# Reading a minibinder interface on a putative pre-16S rRNA nuclease

A phenylalanine sits on a helix of the target, a putative pre-16S rRNA nuclease, among greasy side chains bordered by charged ones. An 87-residue helical minibinder is modelled against this site. All structures and binding outcomes here are computational predictions, not measurements, and only experiments could confirm them.

Target: MATAEIEEIPALLKPGQTVAGLDLGTKTIGLAVSDLGLSFAHPRPVIKRVKFTIDAQVLLKALETDKVGVIVIGLPMNMDGTAGPRVQATRAFVRTMQPLTDLPFVFWDERLSTVAVERALIGMDVSRGKRADRIDSAAAAFILQGALDRLHMMRRNDYDAG

Starting binder: DDDRYIIAMLAFESDDPIITFIMNAFYIYRFLMRYAERRGIDEKKVREDFRREVRAVNRNVDGLSPKEVKEKIIEVAEKILRRLLAQ

Folding the sequences together gives this model.
């Protein structure tokens, strides 16, 4: 129920569980899910936001379908380290979700990954309109992948420590 | 470990050419950055080549099937790798 740190994810997962990534927007919730090996993120259809109680049920059902055991959610800090309204909205969303699920949440500081650079290089800012839902879905996968890559590096470093 | 992104890219399936483009480009970028890092290759040059080649594919992606998109992204990776190996 309480928020967790990224380092805790391996201990929080039961056999057969996956990790989800969320990208909280004003109109959508971007969603991605890991493979069982915690190696790669796979985008899922976005959740169109209507109101919290509906959105929460749609989200929790999707997480159950993919056997999610931990939720990583992007924390969109400003590059100067300040927390704007989007960060506060993200924290509030997690707080309102916590009574509804036993799943732990992990905040992922989006500045700790190369997501913005990857978005720009791939040209995700080039086409709008009909691409918006796909861009939002892929953004969740990039967030989740940043967290998964961090976990991969930690596992490798632990095995190499000696 | 570096091959894991190639494996993920090859295994990735979507009926949506835009999702296919975004995710395959993402996996190839990750592969190329790791490849360059392990070999001490200038990452700026690889990023510039990647940006140019991927944006060329992106301009036409709406008219391609997911299979055609994947084939184009594989061609980008092969082209960039050939340039790196020729150095």
């Amino acid at each position: 129920m309480a928020t967790a740190e990224i380092e805790e994810i391996p201990a929080l997962l039961k056999p057969g569980q996956t990790v989800a990534g969320l990208d909280l927007g004003t109109k959508t919730i971007g969603l991605a899910v890991s493979d069982l090996g915690l190696s790669f993120a796979h985008p899922r259809p976005v959740i169109k936001r209507v109101k919290f109680t509906i959105d929460a049920q749609v989200l929790l059902k999707a997480l159950e379908t993919d056997k999610v055991g931990v939720i990583v959610i992007g924390l969109p800090m400003n590059m100067d380290g300040t927390a704007g309204p989007r960060v506060q909205a993200t924290r509030a969303f997690v707080r309102t979700m916590q009574p509804l699920t036993d799943l732990p949440f992990v905040f992922w500081d989006e500045r700790l990954s190369t997501v913005a650079v990857e978005r720009a290089l791939i040209g995700m800012d080039v086409s709008r309109g009909k691409r918006a839902d796909r861009i939002d879905s892929a953004a969740a996968a990039f967030i989740l992948q940043g967290a998964l890559d961090r976990l991969h590096m930690m596992r490798r470093n632990d095995y190499d420590a000696g | 470990d570096d091959d894991r992104y190639i494996i993920a890219m090859l295994a990735f399936e979507s009926d949506d050419p835009i999702i296919t483009f975004i995710m395959n480009a993402f996996y190839i970028y990750r592969f190329l950055m790791r490849y360059a890092e392990r070999r001490g290759i200038d990452e700026k040059k690889v990023r510039e080549d990647f940006r140019r080649e991927v944006r060329a594919v992106n301009r036409n992606v709406d008219g391609l099937s997911p299979k055609e998109v994947k084939e184009k992204i594989i061609e980008v990776a092969e082209k960039i790798l050939r340039r790196l190996l020729a150095q």

Each variant is made from, and compared with, the best design so far. Edits always refer to binder residues.

## The second helix and its neighbors

Q: What does Ile18Ala+Phe26Tyr do?

A: It ranks about the same, so the starting design stays. Ala18 still meets the target's Arg131 and Arg134, and Tyr26 keeps the ring against target Glu118, Phe142 and Gln145.

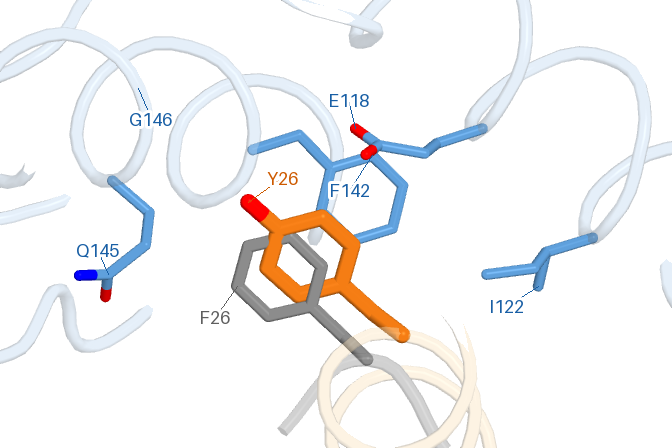
Phe26Tyr near target Glu118, Phe142 and Gln145, with the old side chain gray, the new one orange and target residues blue. Each close-up shows one of several predicted models, with close polar atoms joined by dashes; the text goes by what most predictions agree on, which may be fewer bonds.

Q: How does Ile19Asp+Arg55Gln fare?

A: It ranks lower. Asp19 trades nonpolar contact with target Arg134 for a salt bridge, Gln55 loses a faint contact, and binder Ile22 leaves target Ala138. The new charge pair may not repay the lost packing.

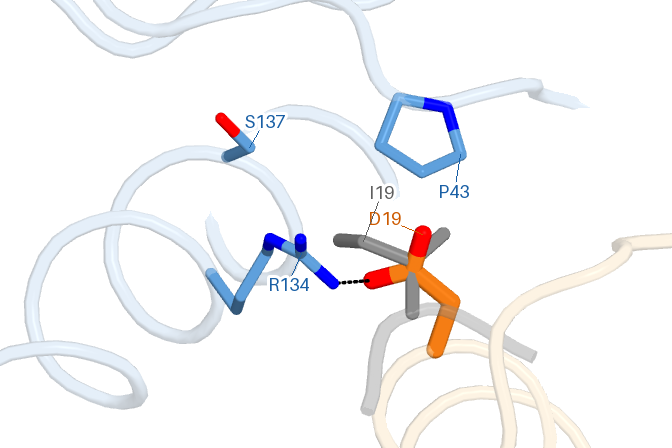
Ile19Asp beside target Arg134 and Ser137.

Q: What about Ile18Val+Arg30Lys?

A: The calculation favors it, and both edits carry forward. Val18 keeps the contacts with target Arg131 and Arg134, while Lys30 still bridges target Glu118 and Asp149. Binder Asp1 gains a salt bridge to target Arg156, and binder Arg4 a hydrogen bond to the target's Ser39 backbone. Both also appear in the first variant, so they hardly explain the gain.

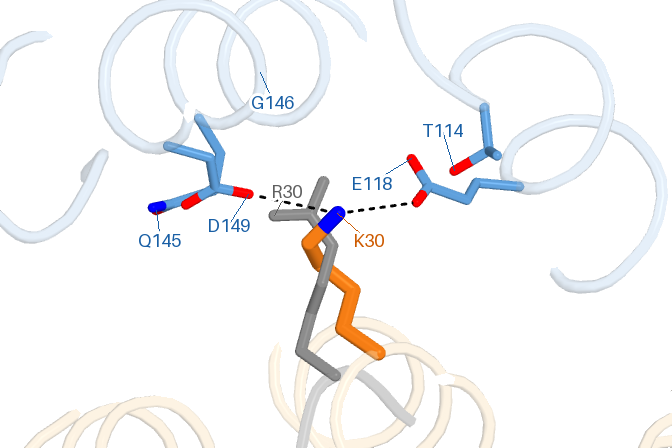
Arg30Lys with target Glu118 and Asp149.

Q: What follows from Ile22Glu+Asp62Glu?

A: It is predicted to diminish binding sharply. Ile22 normally nestles among target Ile122, Ile135, Ala138 and Phe142. Glu22 instead pairs with target Arg119 in a shifted pose, probably because burying a charge is costly. In the third helix, Glu62 loses the salt bridge to target Arg131.

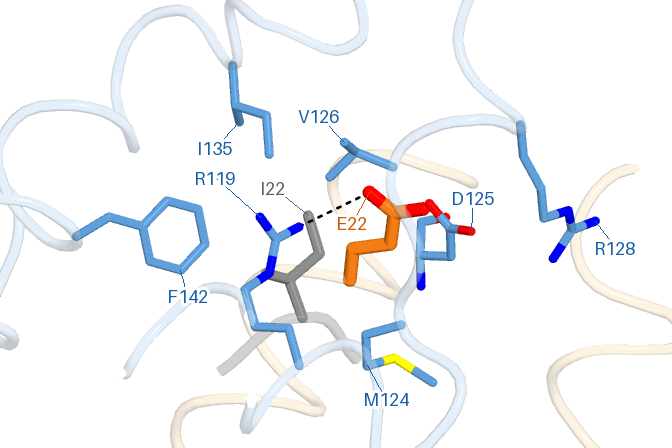
Ile22Glu with target Arg119, Met124, Ile135 and Phe142.

Q: How does the calculation treat Asp16Glu+Ile19Lys?

A: It strongly disfavors the pair and finds no reliable placement. Both original residues lie against target Arg134, with Asp16 forming a salt bridge. Lys19 could repel that arginine, and the longer Glu16 could fit it poorly.

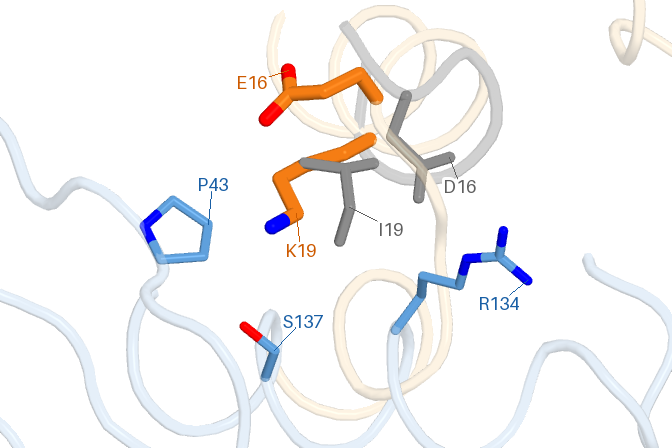
Asp16Glu+Ile19Lys laid onto the earlier pose, near target Arg134.

## Around the target's strand and Gln145

Q: Where does Ala8Ser+Tyr27Phe rank?

A: Far lower. The polar Ser8 gives up contact with target Phe40. Phe27 still touches target Gln145, but without a hydroxyl it cannot hydrogen-bond to that residue or to the target's Ala41 backbone. Either loss could matter.

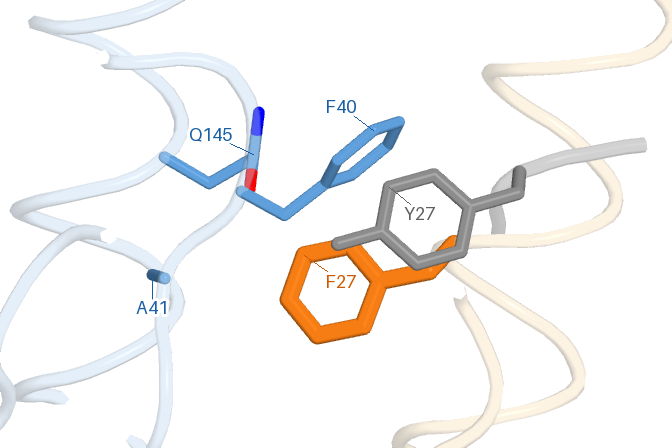
Tyr27Phe beside target Ala41 and Gln145.

Q: What happens with Phe12Met+Phe26Ala?

A: Predicted binding falls steeply. Met12 loses the ring's contact with target Pro43. Ala26 reaches only target Phe142, leaving Glu118, Ile122 and Gln145. Nearby polar links from binder Tyr27 and Lys30 also go, suggesting that the rings help seat their neighbors.

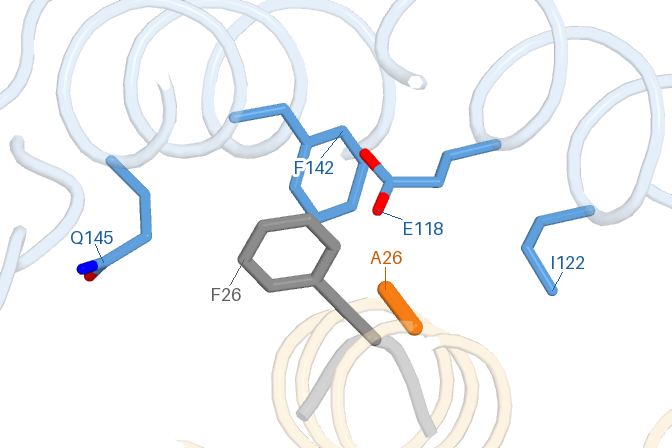
Phe26Ala among target Glu118, Ile122, Phe142 and Gln145.

Q: What does Arg4Gln+Tyr5Phe do in the first helix?

A: The calculation heavily disfavors it. Arg4 supplies a salt bridge to target Asp149 and a hydrogen bond to the Ser39 backbone, while Tyr5 also hydrogen-bonds to Asp149. The replacements merely graze the target, presumably for want of the charge and the hydroxyl.

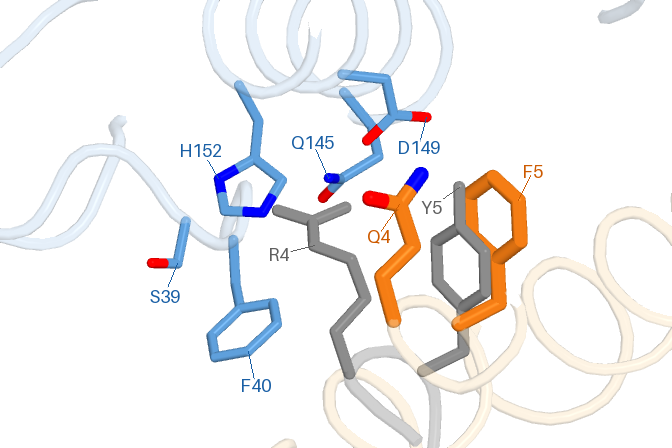
Arg4Gln+Tyr5Phe near target Ser39, Asp149 and His152.

Q: How about Tyr27Leu+Lys30Glu?

A: It ranks far lower, with its placement uncertain. Leucine cannot make Tyr27's hydrogen bonds. Glu30 would face the target's acidic Glu118 and Asp149, likely turning attraction into repulsion.

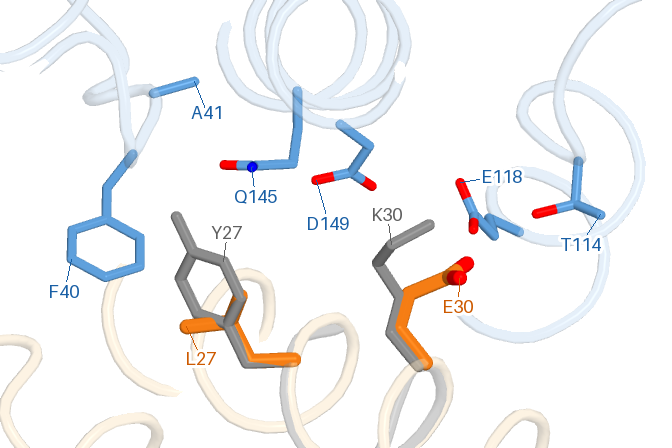
Tyr27Leu+Lys30Glu laid onto the earlier pose, near target Ala41, Glu118 and Asp149.

Q: What comes of Tyr27Asn+Tyr29Asn?

A: It is predicted to diminish binding greatly, and no dependable pose emerges. Asparagine can hydrogen-bond, but it is probably too short to reach target Ala41 from position 27 or to cover target Glu118 and Leu121 as Tyr29 does.

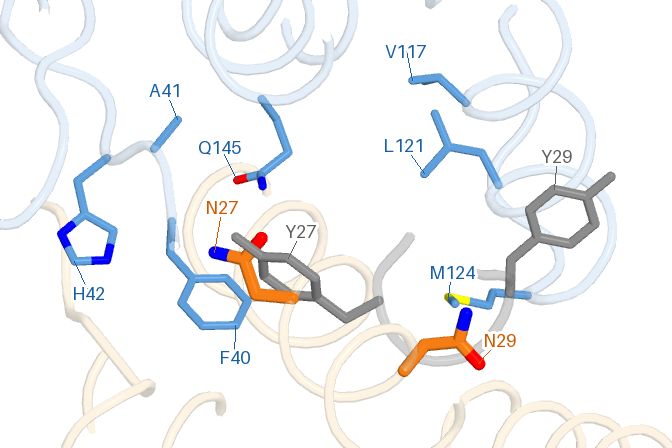
Tyr27Asn+Tyr29Asn near target Ala41, Leu121 and Gln145.

## Across the nonpolar patch and its rim

Q: How does Val18Ala+Phe21Asn compare?

A: It ranks much lower, and the pose shifts. Ala18 keeps target Arg134 but loses Arg131, while Asn21 abandons target Val126. Since the first variant tolerates Ala18, losing the ring at 21 is the likelier cause.

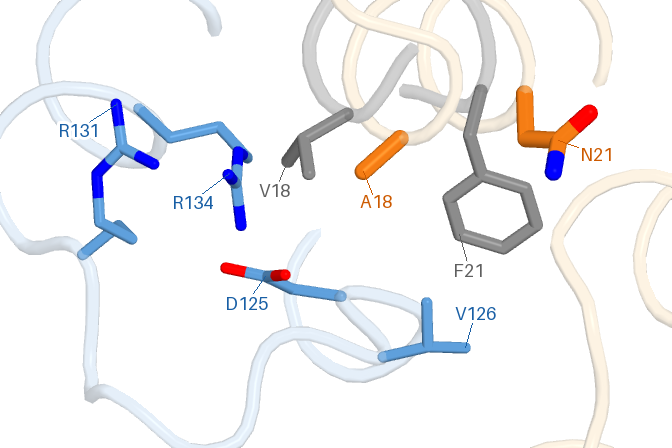
Val18Ala+Phe21Asn near target Val126, Arg131 and Arg134.

Q: What is the effect of Asp16Glu+Phe26Ala?

A: It is strongly disfavored by the calculation, which cannot settle on a pose. Ala26 removes the ring over target Phe142, and Glu16 may disturb the pairing with target Arg134. Neither edit is tested alone, so their shares are unknown.

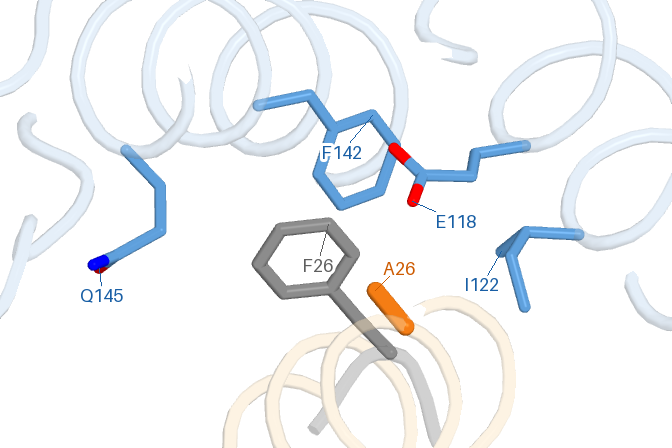
Phe26Ala with target Glu118, Phe142 and Gln145.

Q: What does Phe12Tyr+Met23Leu bring?

A: A large drop in predicted binding. Both new residues still touch target Pro43, though Leu23 trades target Ala141 for Phe142, and binder Ile22 loses target Val126 and Ala138. Branched leucine may fit less easily than flexible methionine, but these modest changes do not fully explain the drop.

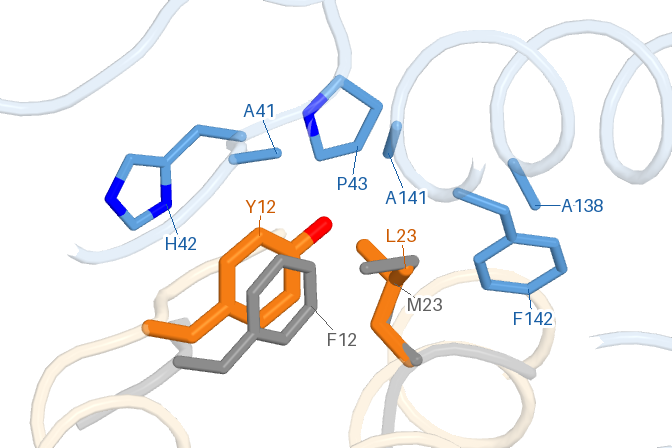
Phe12Tyr+Met23Leu around target Pro43, Ala141 and Phe142.

Q: Where does Arg4Asn+Tyr27Gln land?

A: It ranks far lower and lacks a trustworthy pose. Neutral Asn4 cannot form the salt bridge to target Asp149, and Gln27 may miss the target's Ala41 backbone. Polarity alone seems a poor substitute for reach and charge.

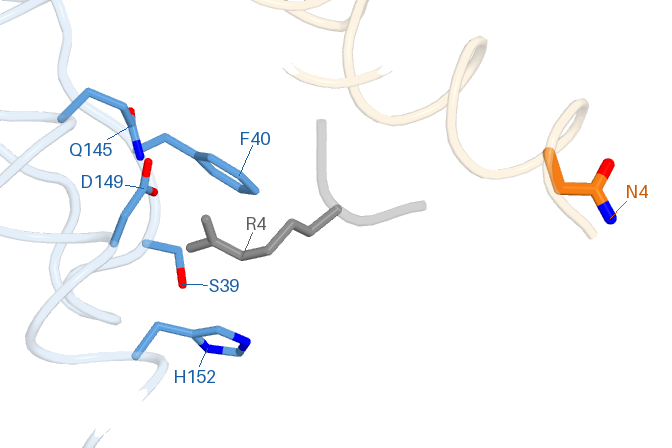
Arg4Asn laid onto the earlier pose, near target Ser39 and Asp149.

Q: How is Phe26Arg+Val61Ala judged?

A: The calculation disfavors it severely, leaving the pose unresolved. Val61 only brushes target Arg131, so suspicion falls on Arg26, which puts a charge where a ring lies against target Ile122 and Phe142.

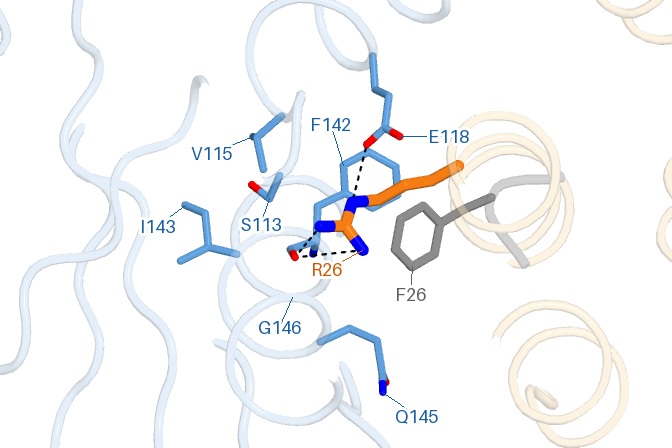
Phe26Arg near target Glu118, Phe142 and Gln145.

Q: What results from Met23Tyr+Arg55His?

A: Binding is predicted to diminish markedly, with no convincing placement. Tyrosine may be too bulky for Met23's spot between target Pro43 and Ala141. Histidine, shorter and mostly neutral, probably forfeits the salt bridge that Arg55 makes to target Asp125 in the best design so far.

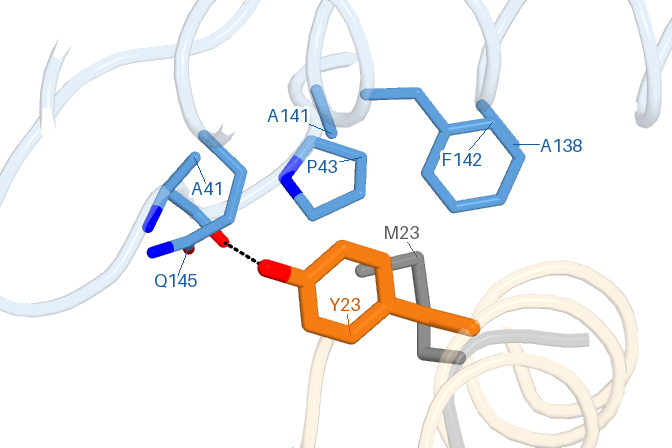
Met23Tyr beside target Pro43, Ala141 and Phe142.

Q: What happens with Ile22Leu+Asn60Lys?

A: It is predicted to boost binding, and both edits carry forward. Leu22 keeps target Arg134, Ile135 and Ala138 but leaves Ile122, Val126 and Phe142, the last of which binder Met23 picks up. Position 60 makes no lasting target contact before or after. Leucine and lysine both suit helices, which may help, but the contacts do not single out a cause.

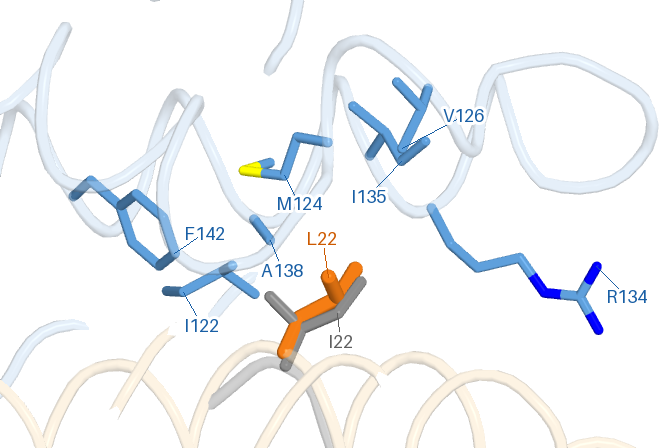
Ile22Leu among target Arg134, Ile135, Ala138 and Phe142.

Q: How does Phe21Tyr+Tyr29Glu fare?

A: It ranks far lower, in a shifted pose. Tyr21 leaves target Ile122 and hydrogen-bonds to the Met124 backbone. Glu29 also moves to Met124, away from target Leu121 and Glu118, whose charge may repel it. Binder Arg4 loses its links to target Ser39 and Asp149.

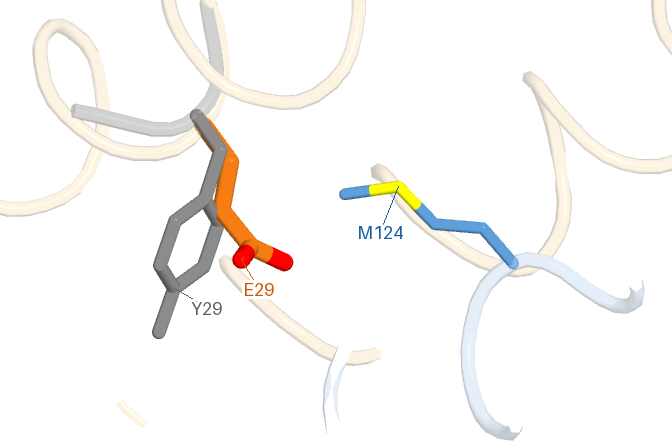
Tyr29Glu near target Met124, with the old binder laid onto the new pose.

## The whole interface

The best design overall carries Ile18Val+Ile22Leu+Arg30Lys+Asn60Lys. It ranks far higher than the start, and its interface is predicted with confidence.

Final binder: DDDRYIIAMLAFESDDPVITFLMNAFYIYKFLMRYAERRGIDEKKVREDFRREVRAVNRKVDGLSPKEVKEKIIEVAEKILRRLLAQ

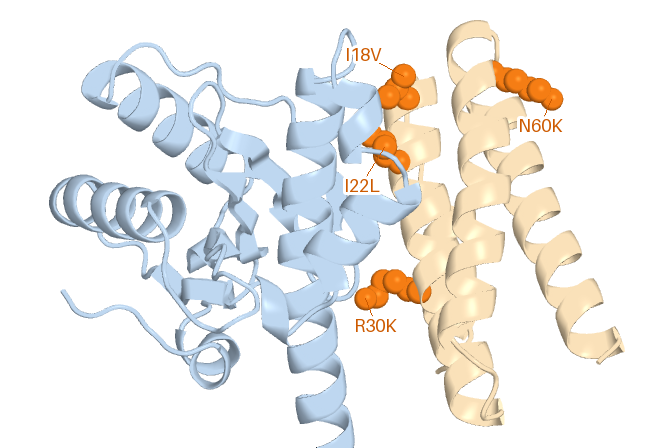
The final complex, with the target pale blue, the binder pale orange and side chains that differ from the start as orange spheres.

Because edits come in pairs, preferences at single positions are inferences. At the center, the predictions favor nonpolar binder residues: leucine at 22 against target Ile135 and Ala138, methionine at 23 by Pro43, and an aromatic ring at 26 over Phe142. They also favor keeping Phe12, Phe21 and Tyr29 against target Pro43, Ile122 and Leu121, respectively.

Around this core, they favor tyrosines at binder positions 5 and 27 for hydrogen bonds, and positive residues at 4 and 30 facing target Asp149 and, for 30, Glu118. The target's Arg131 and Arg134 suit binder Asp62 and Asp16, with nonpolar side chains at 18 and 19. The predictions argue against charges at 19, 22 or 26, acids at 29 or 30, and trading interface rings for small side chains, even when new contacts appear elsewhere.